Interviewer: The target is an antibiotic biosynthesis monooxygenase from Lentisphaerota: MIYVLATSELNEGCKEKFLEIVKANVPKVLAEEGCIMYTPTVDFPSGLSAQKEVRANSVTFIEGWESMDHLMKHLQSAHMAEFRKNVNGMRKSSTMNVVTPA

The starting binder is a nanobody: QVQLQESGGGLVQAGGSLRLSCAASGYTDSDVPDAWYRQAPGKEREFVAAIYDDGSTYYADSVKGRFTISRDNAKNTVYLQMNSLKPEDTAVYYCAAAGYMSFPRKHYWGQGTQVTVSS

Predicted complex (target, then binder):
């Protein structure tokens, strides 16, 4: 069981189109073997001081996979290759944290 | 736990039409069916159509312009109108409640309904 927190910082003006492409892809990811969760999110204005910034151009994927092998198959899948092609040029930067229960 | 039941499958000639239905029962109000998938013999399950809470719809390229997903929230029911059917559409069709915000969750699947398109 592994979790992934993947945040994309988007170029200005790209968020709406990026999220449309994401929404077309999410159902394909959810059908993958070993996919437990795959949820695109945006920052919520919580008002909590520990939340230093509400990032207007960020999308964070909250993911769950049964194993590292399932995550690797996901990253190599045809629909993820097509996703990367369709969002080409929309992302300024990306980060990924792969974590497991302590 | 959500229970999903598909209906409306059957045998149809190429060029024909079918309408599939999927009703949810025994469940939470947040787990409404919202997607259709299919699996042909010897192939992986593939995405067909999805409908989001805001009413936006998404289709696999292979069915765009021929299939229409719709939802009746009062009946907790999702539909798939399938027009201009081809032999390649032959598969077991499954509805799903994907719930894009559930934590943690498995995809809930129906039992499936057979669609057979003869040439």
């Amino acid at each position: 069981m592994i979790y992934v927190l993947a945040t994309s910082e988007l170029n200005e003006g790209c968020k709406e189109k990026f999220l449309e492409i994401v929404k077309a892809n999410v159902p394909k990811v959810l059908a993958e073997e070993g996919c437990i969760m795959y949820t695109p999110t945006v920052d919520f204005p919580s008002g909590l001081s520990a939340q230093k910034e509400v990032r207007a151009n960020s999308v964070t994927f909250i993911e769950g996979w049964e194993s590292m092998d399932h995550l690797m198959k996901h990253l190599q899948s045809a629909h993820m290759a097509e996703f990367r092609k369709n969002v080409n040029g929309m992302r300024k930067s990306s980060t990924m944290n792969v974590v497991t229960p302590a | 736990q959500v229970q999903l039941q598909e209906s409306g499958g059957g045998l149809v000639q190429a060029g024909g039409s079918l309408r599939l239905s999927c009703a949810a029962s025994g469940y939470t109000d947040s787990d409404v069916p919202d997607a259709w998938y299919r699996q042909a013999p010897g192939k992986e399950r593939e995405f067909v159509a999805a409908i989001y809470d805001d009413g936006s719809t998404y289709y696999a390229d292979s069915v765009k312009g021929r299939f229409t997903i719709s939802r009746d929230n009062a009946k907790n029911t999702v539909y798939l109108q399938m027009n201009s059917l081809k032999p390649e559409d032959t598969a077991v069709y499954y509805c799903a409640a994907a719930g894009y915000m559930s934590f943690p969750r498995k995809h809930y699947w129906g039992q499936g309904t057979q669609v057979t398109v003869s040439s």

What does the site look like?

Designer: The target offers a helical stretch with Glu20, Lys23, Ala24, Val26, Pro27, Lys28, Leu30 and Ala31, then Cys35 in a loop and a strand from Ile36 to Pro40. Every structure and binding effect here is inferred by computation, not observed. Numbering is sequential along each chain, without an antibody scheme. Each variant is made from, and compared with, the best design so far, called the template.

Interviewer: What happens with Tyr52 to His, in the binder's CDR2 loop?

Designer: The starting design has no reliable placement on the target, so its contacts are unknown. The variant comes out behind in the prediction. Its placement is uncertain too, leaving the loss unexplained.

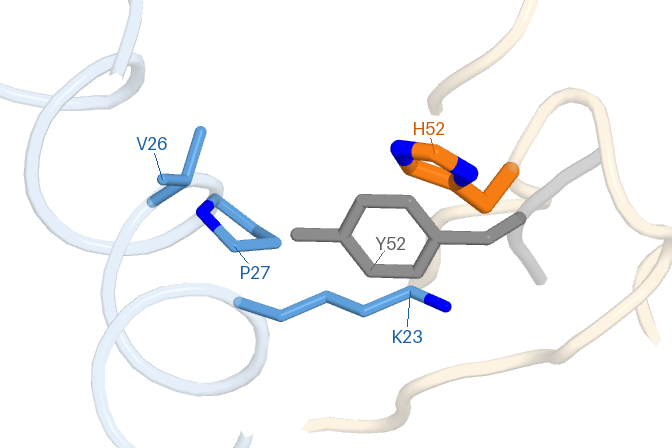
Binder Tyr52 to His near target Lys23, Val26 and Pro27, with the old side chain gray, the new one orange and target residues blue. The close-ups each come from a single predicted structure, whose polar contacts are dashed; some don't hold up in repeat predictions, and the text doesn't count them.

Interviewer: And Asp54 to Asn, in the same loop?

Designer: This removes a negative charge while keeping nearly the same shape. It falls behind in the prediction, with no settled pose to show why.

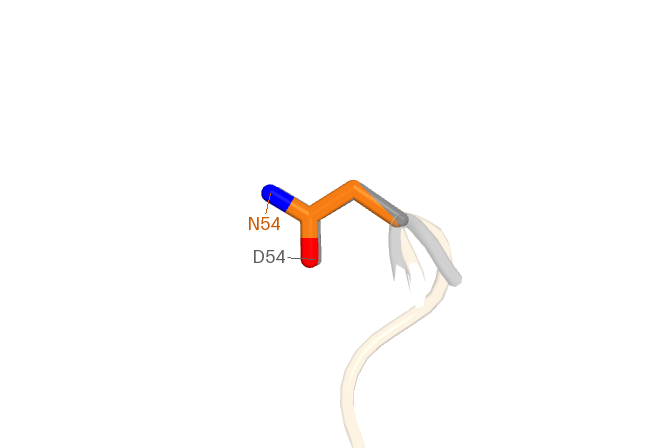
Binder Asp54 to Asn, with the old binder overlaid on the new pose and no target residue close enough to draw.

Interviewer: What about Tyr58 to Trp, also in CDR2?

Designer: The aromatic group grows and the hydroxyl goes. The prediction puts this behind the template, and the binder's position remains unresolved.

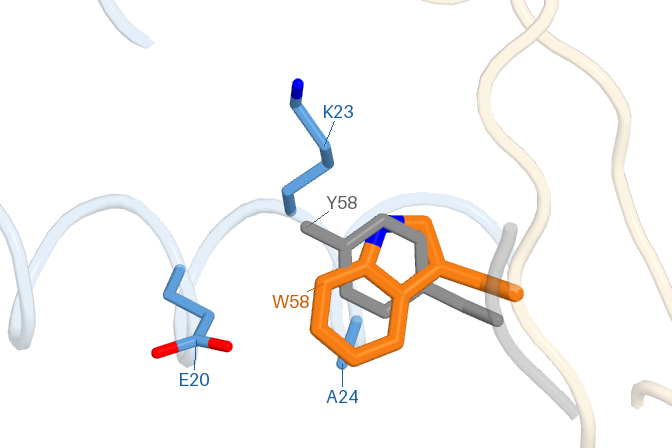
Binder Tyr58 to Trp beside target Glu20, Lys23 and Ala24.

Interviewer: How does Lys106 to Ile fare, in CDR3?

Designer: A flexible, charged side chain becomes a branched, hydrophobic one. It comes out behind in the prediction, without dependable contacts to interpret.

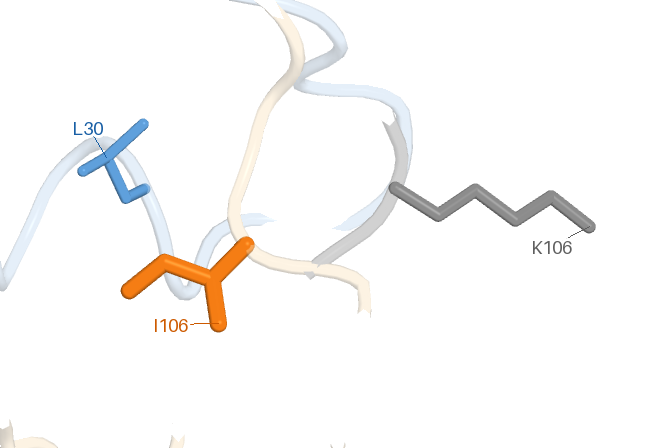
Binder Lys106 to Ile near target Leu30, with the old binder overlaid on the new pose.

Interviewer: Suppose the change is Tyr58 to Phe?

Designer: That keeps the ring and removes only the hydroxyl. In the prediction it lands behind. The hydroxyl may be useful, though this uncertain pose cannot identify a partner for it.

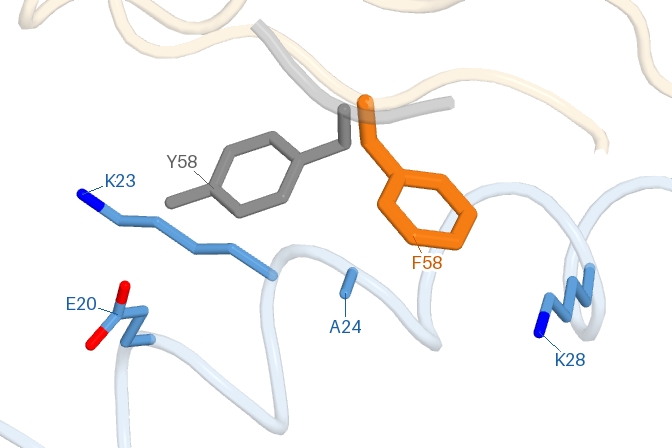
Binder Tyr58 to Phe with target Glu20, Lys23, Ala24 and Lys28.

Interviewer: What does His107 to Tyr do in CDR3?

Designer: It puts a larger aromatic group in place of the imidazole. The variant comes out behind in the prediction, and the complex is too uncertain to suggest a cause.

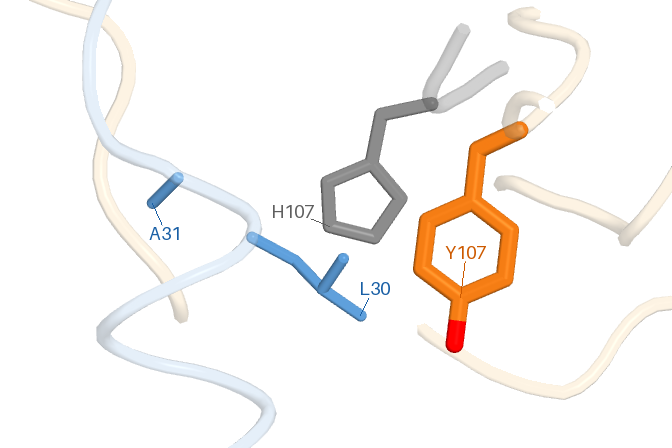
Binder His107 to Tyr near target Leu30 and Ala31.

Interviewer: And Asp54 to Phe?

Designer: A small acid gives way to a bulky nonpolar ring. The prediction places it behind, again with no trustworthy pose. The starting design is still the template.

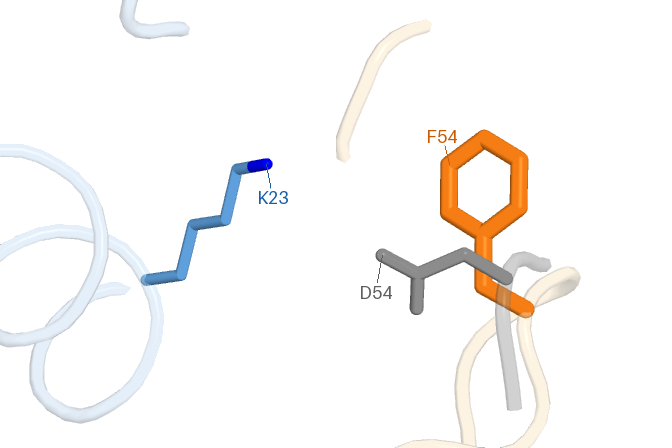
Binder Asp54 to Phe beside target Lys23.

Interviewer: What about Ala98 to Phe, in CDR3?

Designer: Alanine offers only a methyl group, with no known partner. This variant comes out ahead in the prediction and becomes the template. The binder now has a credible pose, with Phe98 resting against target Leu30. The ring probably reaches a hydrophobic surface that alanine is too short to cover.

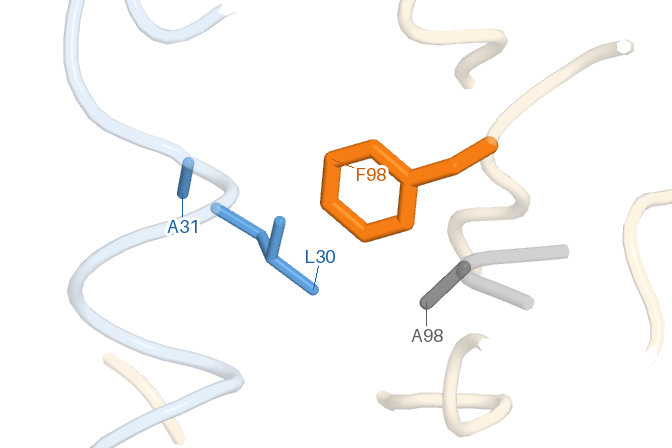
Binder Ala98 to Phe with target Leu30 and Ala31.

Interviewer: How do Phe98 to Ile and Arg105 to Ile fare together?

Designer: Both CDR3 residues touch target Leu30, and Arg105 also lies against target Ile36 and hydrogen bonds to its backbone. The pair comes out far behind in the prediction, and the pose becomes unreliable. Isoleucine supplies neither a ring nor a side-chain hydrogen bond, so either loss could be responsible.

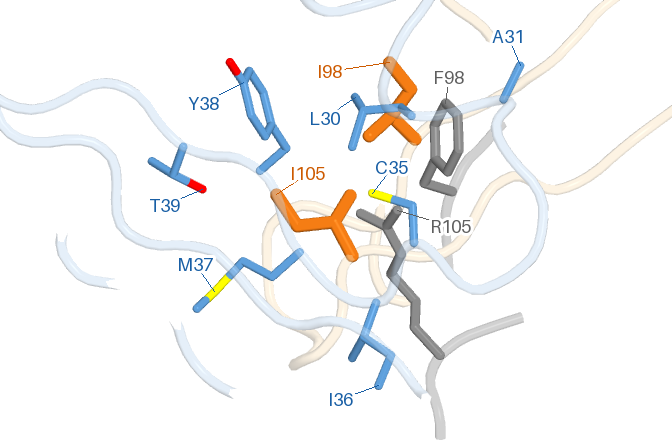
Binder Phe98 to Ile and Arg105 to Ile, overlaid on the earlier pose near target Leu30, Ile36 and Met37.

Interviewer: And Tyr52 to Glu with Phe103 to Glu?

Designer: Tyr52 leans on target Lys23 and hydrogen bonds to its backbone, while Phe103, in CDR3, touches target Tyr3 and Met37. The prediction leaves this variant far behind, with no clear placement. Burying carboxylates where rings sit is probably costly, even near a lysine, but the two effects cannot be separated.

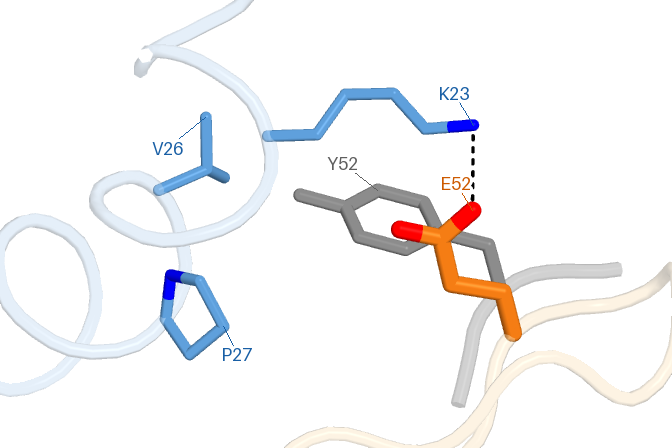
Binder Tyr52 to Glu with target Lys23, Val26 and Pro27.

Interviewer: What happens with His107 to Lys?

Designer: The histidine only grazes target Leu30. Lysine comes out ahead in the prediction and joins Phe98 in the template. It hydrogen bonds to the backbone of target Leu30, Glu32 and Cys35. Carbonyl oxygens are often exposed where a helix ends, and a flexible chain tipped with a positive amine likely reaches them better than histidine or tyrosine can.

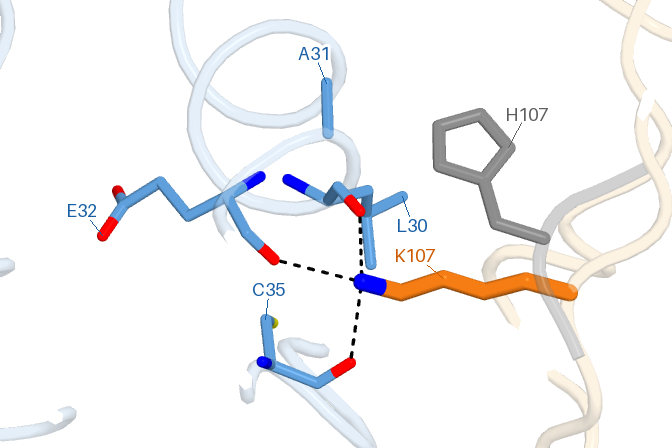
Binder His107 to Lys with target Leu30, Ala31, Glu32 and Cys35.

Interviewer: What about Phe98 to Ile with Arg105 to Lys?

Designer: In this template both touch target Leu30, and Arg105 also meets target Met37. The variant falls behind in the prediction. Ile98 still contacts Leu30, while Lys105 keeps only Met37. Thinner coverage of that leucine may be the cost, though neither change is isolated.

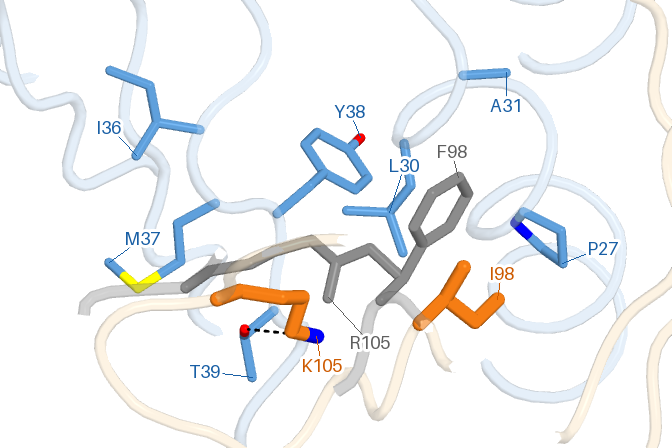
Binder Phe98 to Ile and Arg105 to Lys near target Pro27, Leu30, Ile36 and Met37.

Interviewer: And Tyr58 to Lys alongside Tyr100 to Met?

Designer: Tyr58 hydrogen bonds to target Glu20 and lies against it, Lys23 and Ala24. Tyr100, in CDR3, covers target Val26 and Leu30. This pair comes out far behind in the prediction and loses its defined pose. Taking two rings off the helix plausibly removes too much packing, but each one's share is unclear.

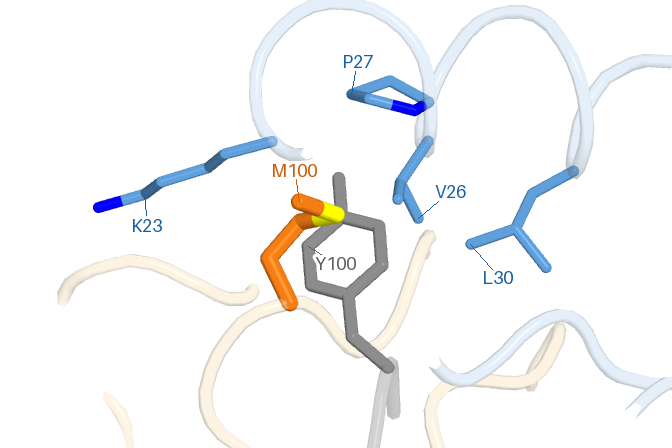
Binder Tyr100 to Met with target Lys23, Val26, Pro27 and Leu30.

Interviewer: How does Phe98 to Thr do alone?

Designer: The ring it replaces sits on target Leu30. The prediction puts threonine far behind, with no dependable placement. Together with the alanine comparison, that suggests this position needs a large hydrophobic side chain.

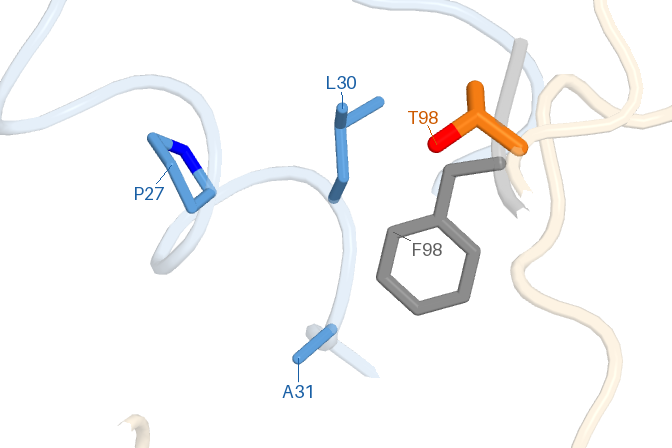
Binder Phe98 to Thr, overlaid on the earlier pose near target Pro27, Leu30 and Ala31.

Interviewer: What about Met101 to Arg with Arg105 to Gln, both in CDR3?

Designer: Met101 has no consistent target partner, and Arg105 touches target Leu30 and Met37. The variant comes out ahead in the prediction, so both changes enter the template. Gln105 keeps Met37 and hydrogen bonds to target Thr39 and the backbone of Tyr38, while Arg101 finds no lasting contact. Binder Lys107 now rests on target Leu30 but loses its bond to the Glu32 backbone. An amide can both donate and accept hydrogen bonds, which may suit the strand, although a contribution from Arg101 cannot be excluded.

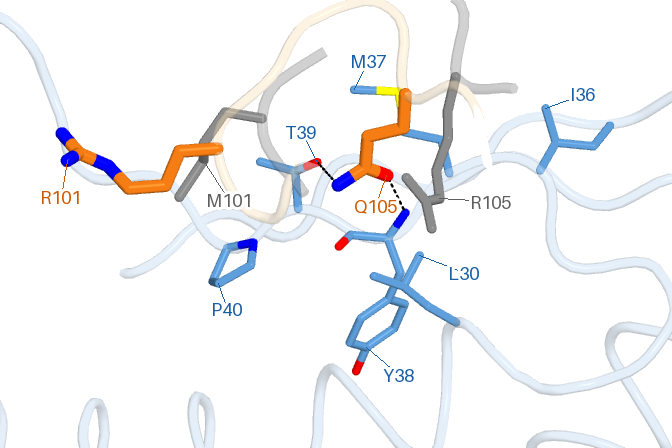
Binder Met101 to Arg and Arg105 to Gln with target Leu30 and Ile36 through Pro40.

Interviewer: And Gln105 to Leu with Lys107 to Val?

Designer: Gln105 makes those strand contacts, and Lys107 touches target Leu30 and bonds to the backbone there and at Cys35. In the prediction this pair ends up far behind, with its pose unresolved. Neither new side chain can hydrogen bond, which suggests that hydrophobic contact alone is insufficient at one or both positions.

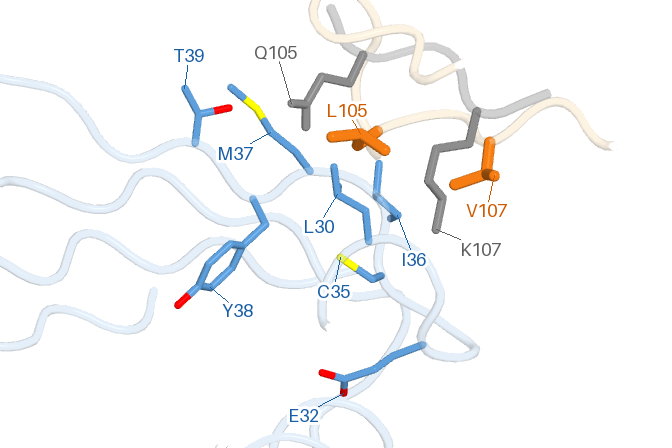
Binder Gln105 to Leu and Lys107 to Val, overlaid on the earlier pose near target Leu30, Cys35, Met37, Tyr38 and Thr39.

Interviewer: What does Tyr58 to Lys do by itself?

Designer: Here the tyrosine hydrogen bonds to target Glu20 and lies across Lys23 and Ala24. The variant comes out far behind in the prediction and cannot be placed reliably, even with binder Tyr100 intact. Lysine could in principle pair with Glu20, but it lacks the flat ring and may repel target Lys23. Since Trp and Phe also trail in the starting design, the position seems to favor ring and hydroxyl together.

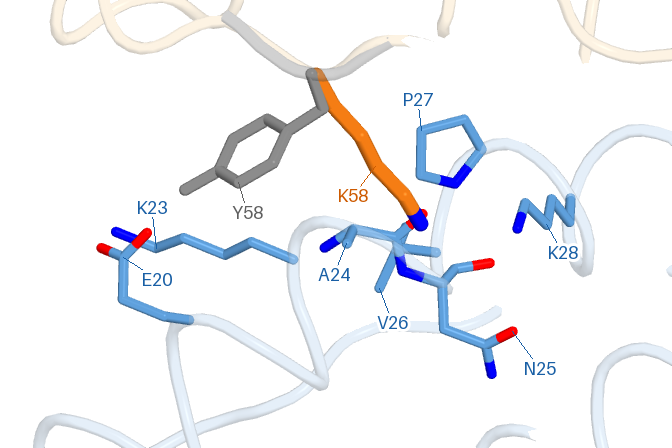
Binder Tyr58 to Lys, overlaid on the earlier pose near target Glu20 and Lys23 through Lys28.

Interviewer: And Pro33 to Ile, in CDR1?

Designer: The proline makes no persistent target contact. Isoleucine comes out ahead in the prediction and is kept. It only brushes target Val26, Pro27 and Leu30. Elsewhere, binder Arg45 gains a hydrogen bond to the backbone of target Ala31, and binder Tyr100 loses its contact with Leu30. The loop may settle differently without proline, but such light contacts do not fully explain the gain.

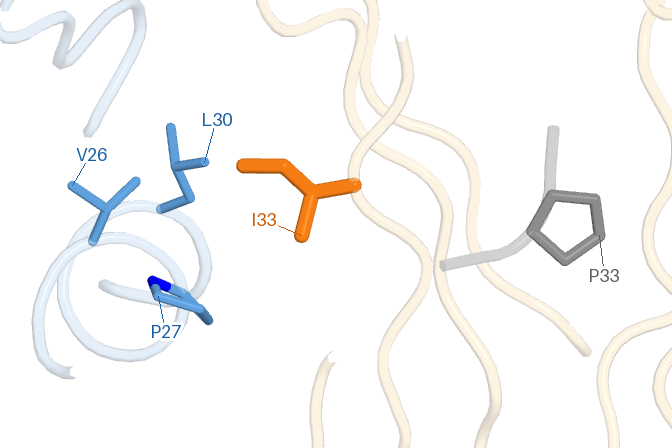
Binder Pro33 to Ile near target Val26, Pro27 and Leu30, with the old binder overlaid on the new pose.

Interviewer: Which design is best overall?

Designer: The one carrying Pro33 to Ile, Ala98 to Phe, Met101 to Arg, Arg105 to Gln and His107 to Lys. It comes out far ahead of the start in the prediction, with a confidently modelled interface. Its sequence is: QVQLQESGGGLVQAGGSLRLSCAASGYTDSDVIDAWYRQAPGKEREFVAAIYDDGSTYYADSVKGRFTISRDNAKNTVYLQMNSLKPEDTAVYYCAAFGYRSFPQKKYWGQGTQVTVSS

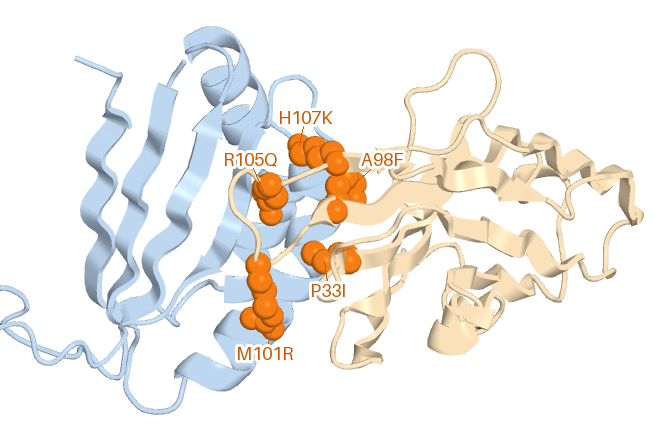
The whole final complex, with the target pale blue, the binder pale orange and side chains that differ from the start as orange spheres.

Interviewer: So what does this target want from a binder?

Designer: The predictions favor aromatic cover along the helix, with binder Phe98 on target Leu30, Tyr52 on target Lys23, and Tyr58 across target Lys23 and Ala24 while bonding to Glu20. The target's Lys23 also takes a salt bridge from binder Asp54 and a hydrogen bond from Ser56. Around target Pro27, Lys28 and Ala31, the binder contributes Ala50 and the framework residues Tyr37, Arg45, Phe47 and Trp109, though no variant probes them.

At the helix end and strand, the predictions favor polar side chains that reach the target's backbone: Lys107 for target Leu30 and Cys35, and Gln105, introduced together with Arg101, for target Tyr38. Binder Phe103 and Gln105 also cover target Met37, and isoleucine is preferred over proline at binder position 33.

On the binder, they argue against a small residue at 98, His at 52, Asn or Phe at 54, Trp, Phe or Lys at 58, Ile at 106 and Tyr at 107. From paired changes, they also disfavor acids at 52 and 103 together, and purely hydrophobic side chains at both 105 and 107.